Engineer: This site on a bacterial ferredoxin is mostly short side chains, with alanines, serines and prolines among a few branched hydrophobic residues and some longer polar ones. The chemical problem is to cover such a surface without taking water from polar groups that get no partner in return.

The target sequence is: MALKVKVDRELCIGAASCVAVAPNTFELDSEGKAVVKKKDGSVEPTSNFVAYTDINDTEENILNSAKSCPVNAIIIVEVDDAGNEIRQVWPS

The starting design, a minibinder of 66 residues, is: MSKEELLELMAESFETIVELIREGKVKEEELYKFISAERKAFKKYGLDMDFYERGREVLLEAFRNN

How do the two meet?

Analyst: Every structure and change in binding here is a prediction, with nothing measured. In the binder's first helix, L9, M10 and S13 lie against target P70, and S13 hydrogen-bonds to the backbone of target S68. Binder T16 meets target S68, I17 meets target S17, and L20 covers target V21 and N64. In the binder's loop, K25 forms a salt bridge with target E60. In its second helix, E30 rests on target A20 and P23, F34 on target A16, S17 and A20, E38 on target A15, and Y45 on target I13.

Engineer: With that design as the current lead, what does L20Q do?

Analyst: Computed binding goes down sharply. Leucine covers target V21 and N64, whereas the glutamine mutant has no reliable placement. A polar amide is probably a poor partner for the valine's methyl groups.

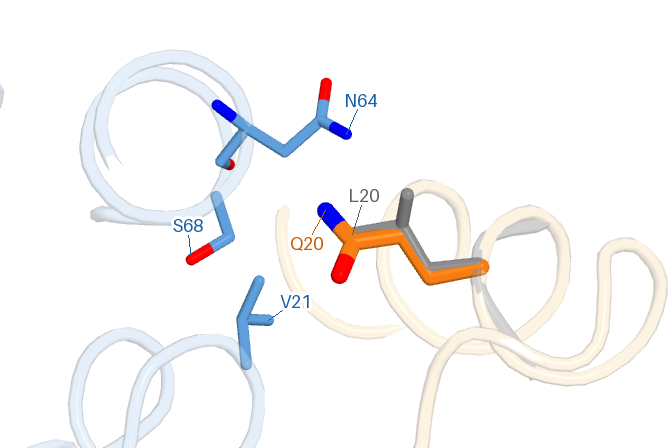
L20Q laid onto the earlier design's pose, with the old side chain gray, the new one orange, and target V21, N64 and S68 blue. The close-ups each come from a single predicted structure, whose polar contacts are dashed; the text counts only contacts that most of the models share.

Engineer: What about K27S, in the loop?

Analyst: That mutant is far less likely to bind, by the model. Binder K27 has no lasting contact with the target, yet serine leaves the docking uncertain. The contacts don't explain this loss.

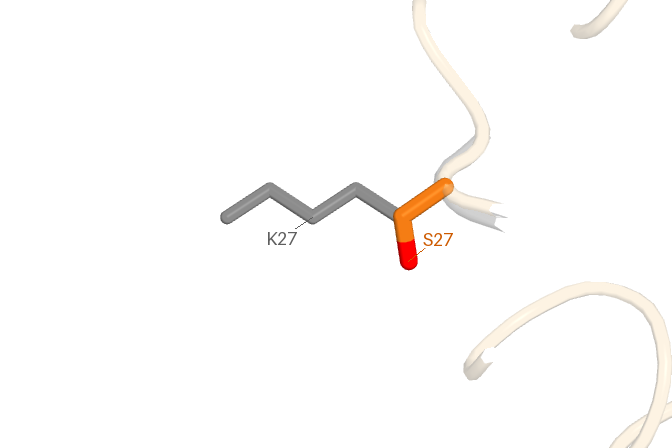
K27S laid onto the earlier design's pose, with no target residue near enough to draw.

Engineer: How does M10E fare in the first helix?

Analyst: It brings a large drop in computed binding. Methionine lies against target P70, and with glutamate no dependable complex emerges. The likely cost is putting a charge against a nonpolar ring.

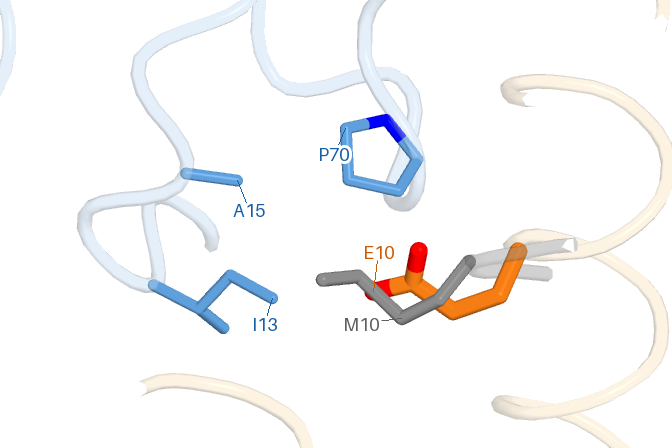
M10E beside target I13, A15 and P70.

Engineer: And I17Y, further along that helix?

Analyst: Binding becomes much less likely, by the model. Isoleucine sits against target S17, while the tyrosine mutant cannot be placed with confidence. The long phenol side chain may not fit so near the target's helix.

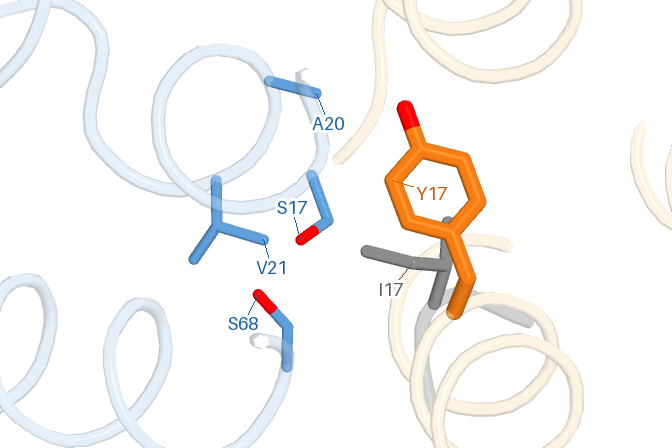
I17Y beside target S17, A20, V21 and S68.

Engineer: What happens with L20F and E30A together?

Analyst: Computed binding goes up, and this mutant becomes the current lead. Binder F20 keeps leucine's partners, target V21 and N64, and A30 keeps glutamate's, target A20 and P23. Elsewhere, binder L6 gains target I13, L9 gains target V71, and K33 gains target V19, while M10 leaves target P70 and S13 loses its hydrogen bond. The ring may cover its patch more fully, and alanine may suit nonpolar neighbours better than a carboxylate, but neither substitution can take the credit alone.

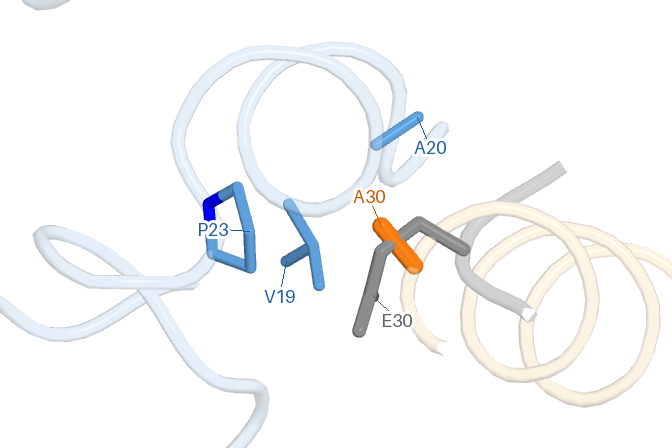
E30A beside target V19, A20 and P23.

Engineer: With both carried forward, what does F20Q do?

Analyst: Computed binding falls steeply. The ring lies over target V21 and N64, and glutamine gives no trustworthy arrangement. Since glutamine also fares badly in place of leucine, this position seems to need a hydrophobic side chain.

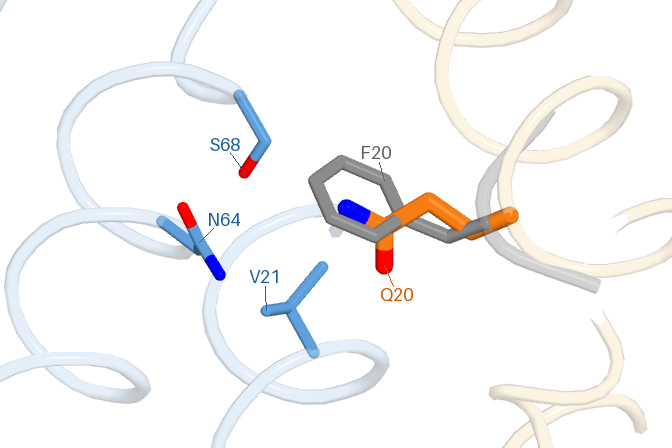
F20Q beside target V21, N64 and S68.

Engineer: How about L9M with A37S?

Analyst: The pair is far less likely to bind, by the model. In the current lead, L9 touches target I13, P70 and V71, while A37 in the second helix grazes target G14, A16 and L28. The mutant has no settled position. Methionine's flexibility or a poorly solvated serine hydroxyl could be responsible.

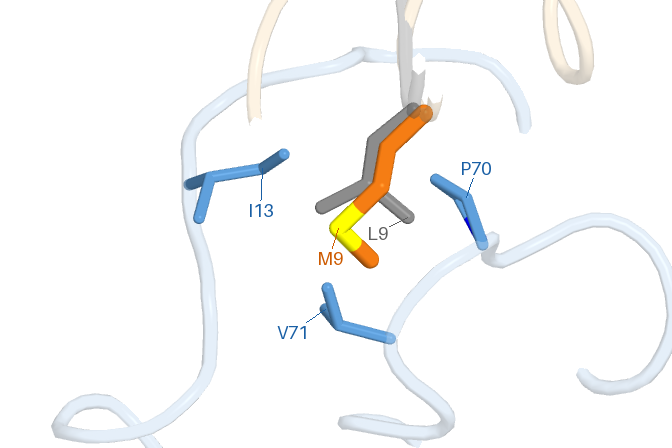
L9M laid onto the earlier design's pose, beside target I13, P70 and V71.

Engineer: What does K44V do in the second helix?

Analyst: It lowers computed binding greatly. The lysine only brushes target E31, yet the valine mutant lacks a reliable docking. Valine's low helix propensity is one possible cause, as such a faint contact explains little.

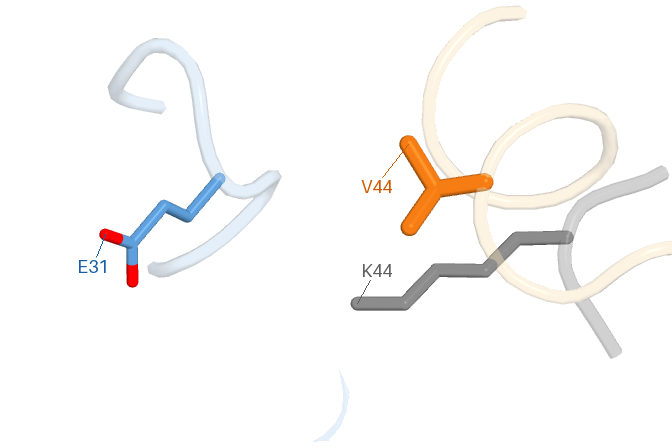
K44V beside target E31.

Engineer: And M10P?

Analyst: By the model, binding is much less likely. Binder M10 now rests on target A15, and with proline the complex is uncertain. Proline lacks the backbone amide hydrogen that a helix uses, so it probably distorts the first helix.

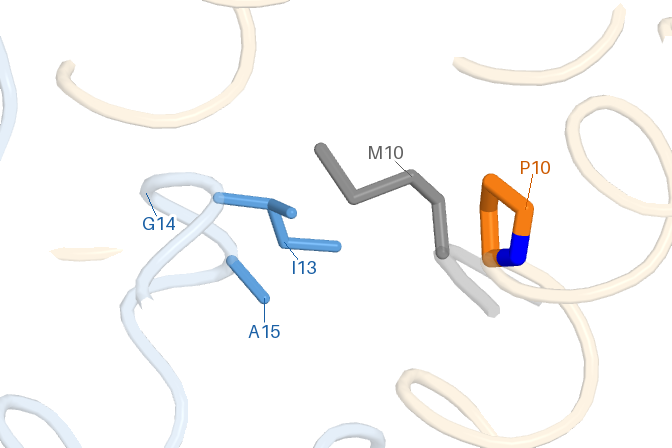
M10P laid onto the earlier design's pose, beside target I13, G14 and A15.

Engineer: What comes of K25F with A30M?

Analyst: Computed binding goes far down. In the current lead, loop residue K25 lightly touches target A20, V21, E60 and N64, and A30 sits against target A20 and P23. No convincing placement remains. Phenylalanine removes a positive charge near target E60, and methionine may crowd the alanine's space, but their effects can't be separated.

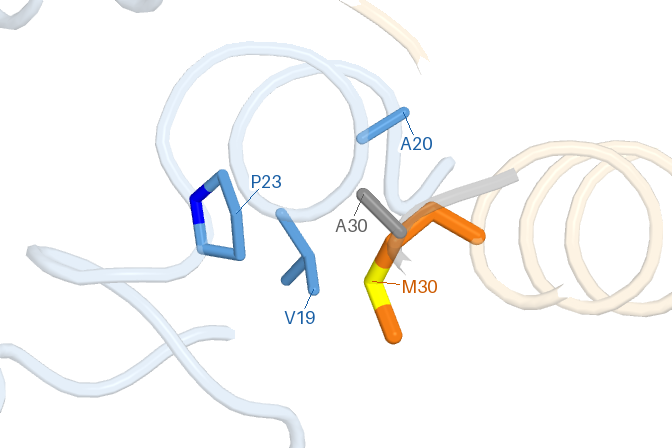
A30M beside target V19, A20 and P23.

Engineer: How does L9V with V26W fare?

Analyst: This mutant is also much less likely to bind, by the model. Binder L9 spans target I13, P70 and V71, and V26 in the loop just reaches target A20. The mutant's contacts are too uncertain to read. Valine may be too short at position 9, or tryptophan too bulky for the loop.

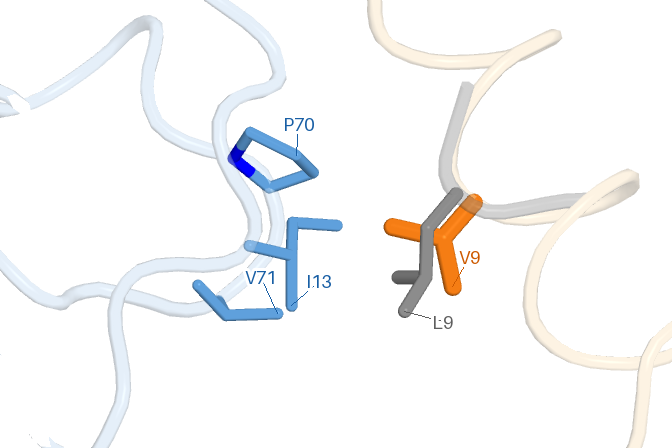
L9V laid onto the earlier design's pose, beside target I13, P70 and V71.

Engineer: What about A30F alone?

Analyst: Computed binding drops a long way. Alanine meets target A20 and P23, but phenylalanine keeps only P23. Binder L6, L9 and K33 lose target I13, V71 and V19, respectively. In exchange, binder M10 picks up target I13 and P70, and S13 regains its hydrogen bond to target S68. The ring seems to prop the second helix away and shift the whole binder.

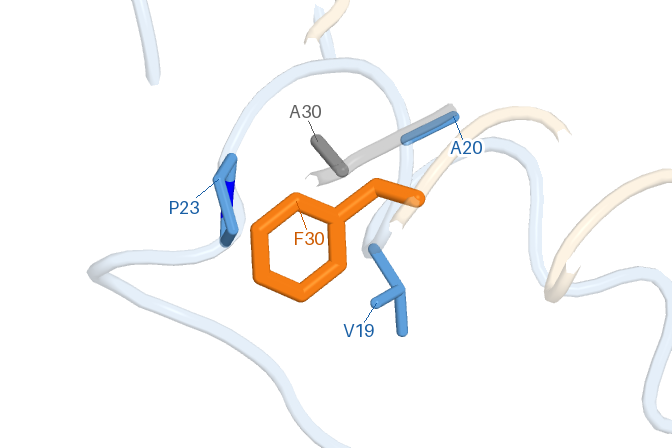
A30F beside target V19, A20 and P23.

Engineer: And F20L with S36E?

Analyst: The model makes this pair far less likely to bind. Binder F20 covers target V21 and N64, S36 in the second helix has no stable partner, and the mutant finds no clear seat. Leucine does dock in the starting design, so the smaller side chain need not be the whole cause. The added charge may contribute.

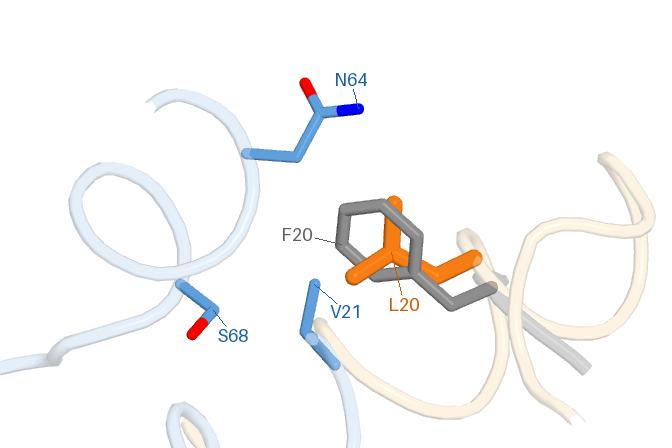
F20L beside target V21, N64 and S68.

Engineer: What happens with L9F and K44H?

Analyst: Computed binding rises, so both join F20 and A30 in the current lead. Binder F9 keeps leucine's contacts with target I13, P70 and V71, while H44 gives up lysine's faint touch on target E31. Binder M10 gains target I13, and E12 gains target P70. A broad ring plausibly covers these nonpolar loop residues better, though no mutant isolates it. The result also suggests that lysine itself is dispensable at position 44.

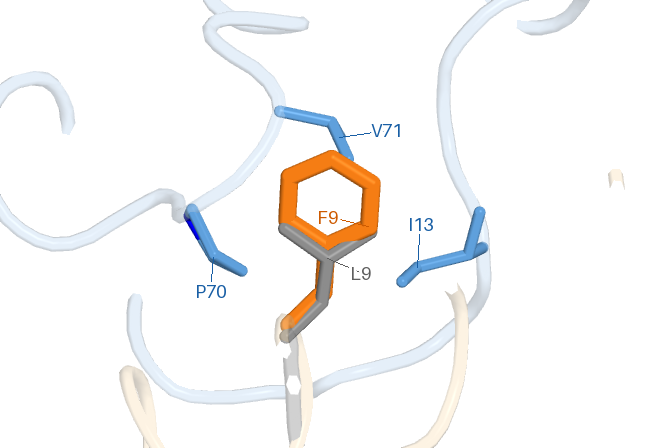
L9F beside target I13, P70 and V71.

Engineer: On that background, what does A30G do?

Analyst: It makes binding more likely, by the model, and this mutant is now the current lead. Where alanine presses on target A20 and P23, glycine only skims them and target V19. Nearby, binder K25 gains target N64 and E29 gains target P23. Removing the methyl group may let this end of the helix settle closer. That apparently outweighs a new, presumably repulsive approach of binder K33 to target K37.

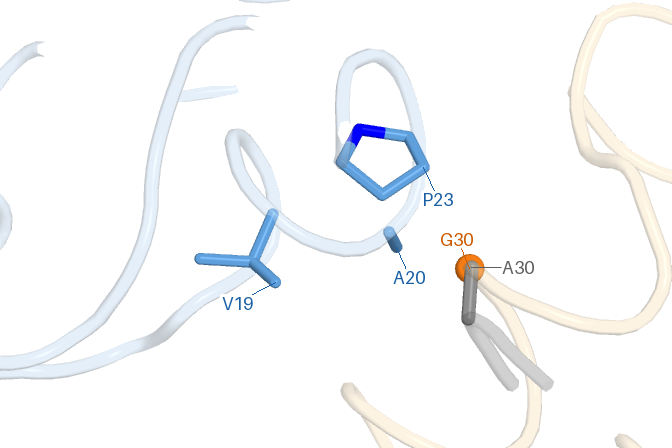
A30G beside target V19, A20 and P23.

Engineer: And G30P?

Analyst: Computed binding goes down, though less drastically than in the other losses. Proline restores firm contact with target A20 and P23, but binder K25, E29 and K33 lose target N64, P23 and V19, respectively. More contact at this position seems to cost its neighbours theirs, and proline's rigid backbone may matter too.

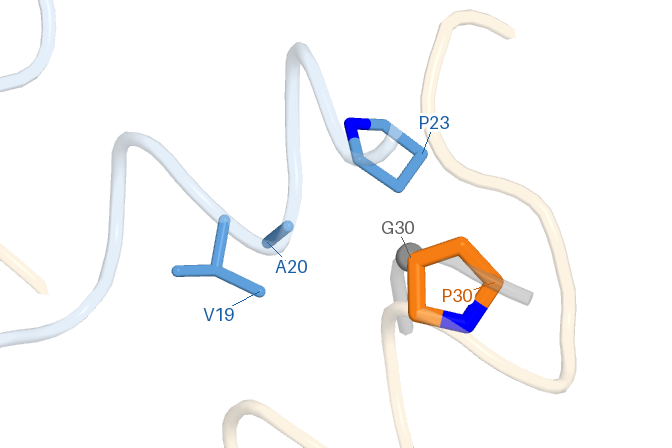
G30P beside target V19, A20 and P23.

Engineer: How about F34L with A41L, both in the second helix?

Analyst: That mutant is far less likely to bind, by the model. Binder L34 keeps target S17 and A20 but loses the ring's contact with target A16. Binder A41 only grazes target G14, whereas L41 reaches target I13 and A15. Binder L6 and F9 both lose target I13, and F9 also loses target V71. Binder M10 returns to target P70, and the starting design's S13 hydrogen bond and K25 salt bridge reappear, without making up the difference. The lost ring could be the cause, or L41 could be displacing the first helix.

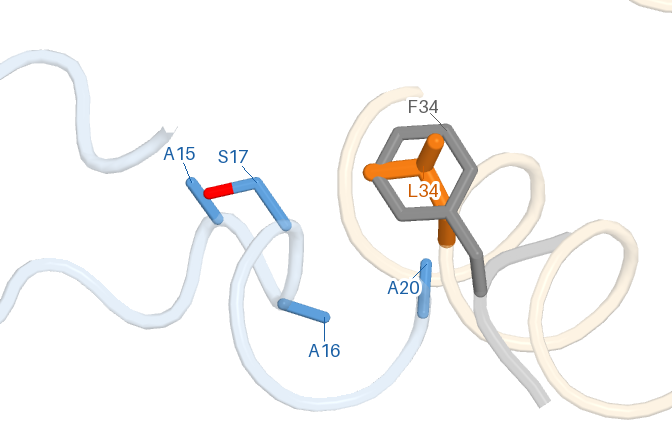
F34L beside target A15, A16, S17 and A20.

Engineer: Which design comes out best overall?

Analyst: The one carrying L9F, L20F, E30G and K44H relative to the start. By the model it is far more likely to bind than the starting design, and its interface is predicted with confidence.

Its sequence is: MSKEELLEFMAESFETIVEFIREGKVKEEGLYKFISAERKAFKHYGLDMDFYERGREVLLEAFRNN

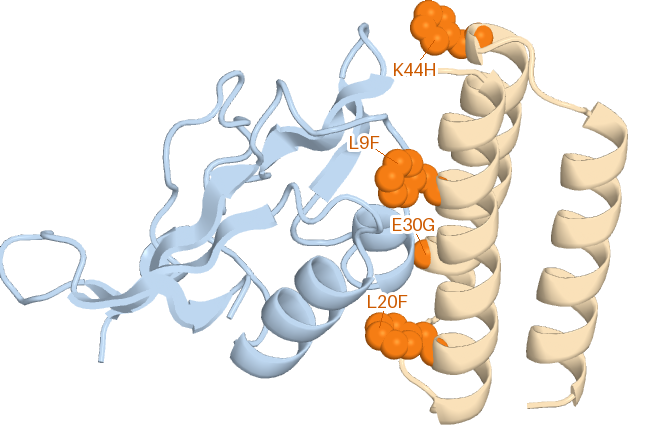
The whole final complex, with the target pale blue, the binder pale orange, and side chains that differ from the start as orange spheres.

Engineer: So what does this target want from a binder?

Analyst: The predictions favor hydrophobic coverage from the first helix, with F9 over target I13, P70 and V71, and F20 over target V21, N64 and S68. Each ring arrives with another substitution, so its own benefit is inferred. Between them, the predictions prefer methionine at position 10, against target A15, and isoleucine at 17, against target S17 and A20. Binder L6, E12 and T16 extend that face, and K25 reaches target N64 from the loop.

In the second helix, they favor the smallest possible residue at position 30, opposite target A20 and P23, with E29 and K33 making contact on either side. Binder F34 covers target A16, S17 and A20 and looks worth keeping, while Y45 lies against target I13 and hydrogen-bonds to its backbone.

They disfavor glutamine at 20, glutamate or proline at 10, tyrosine at 17 and bulk at 30. Positions with little contact also need care, as K27S and K44V show. Overall, they appear to favor a close nonpolar fit over any single hydrogen bond or salt bridge.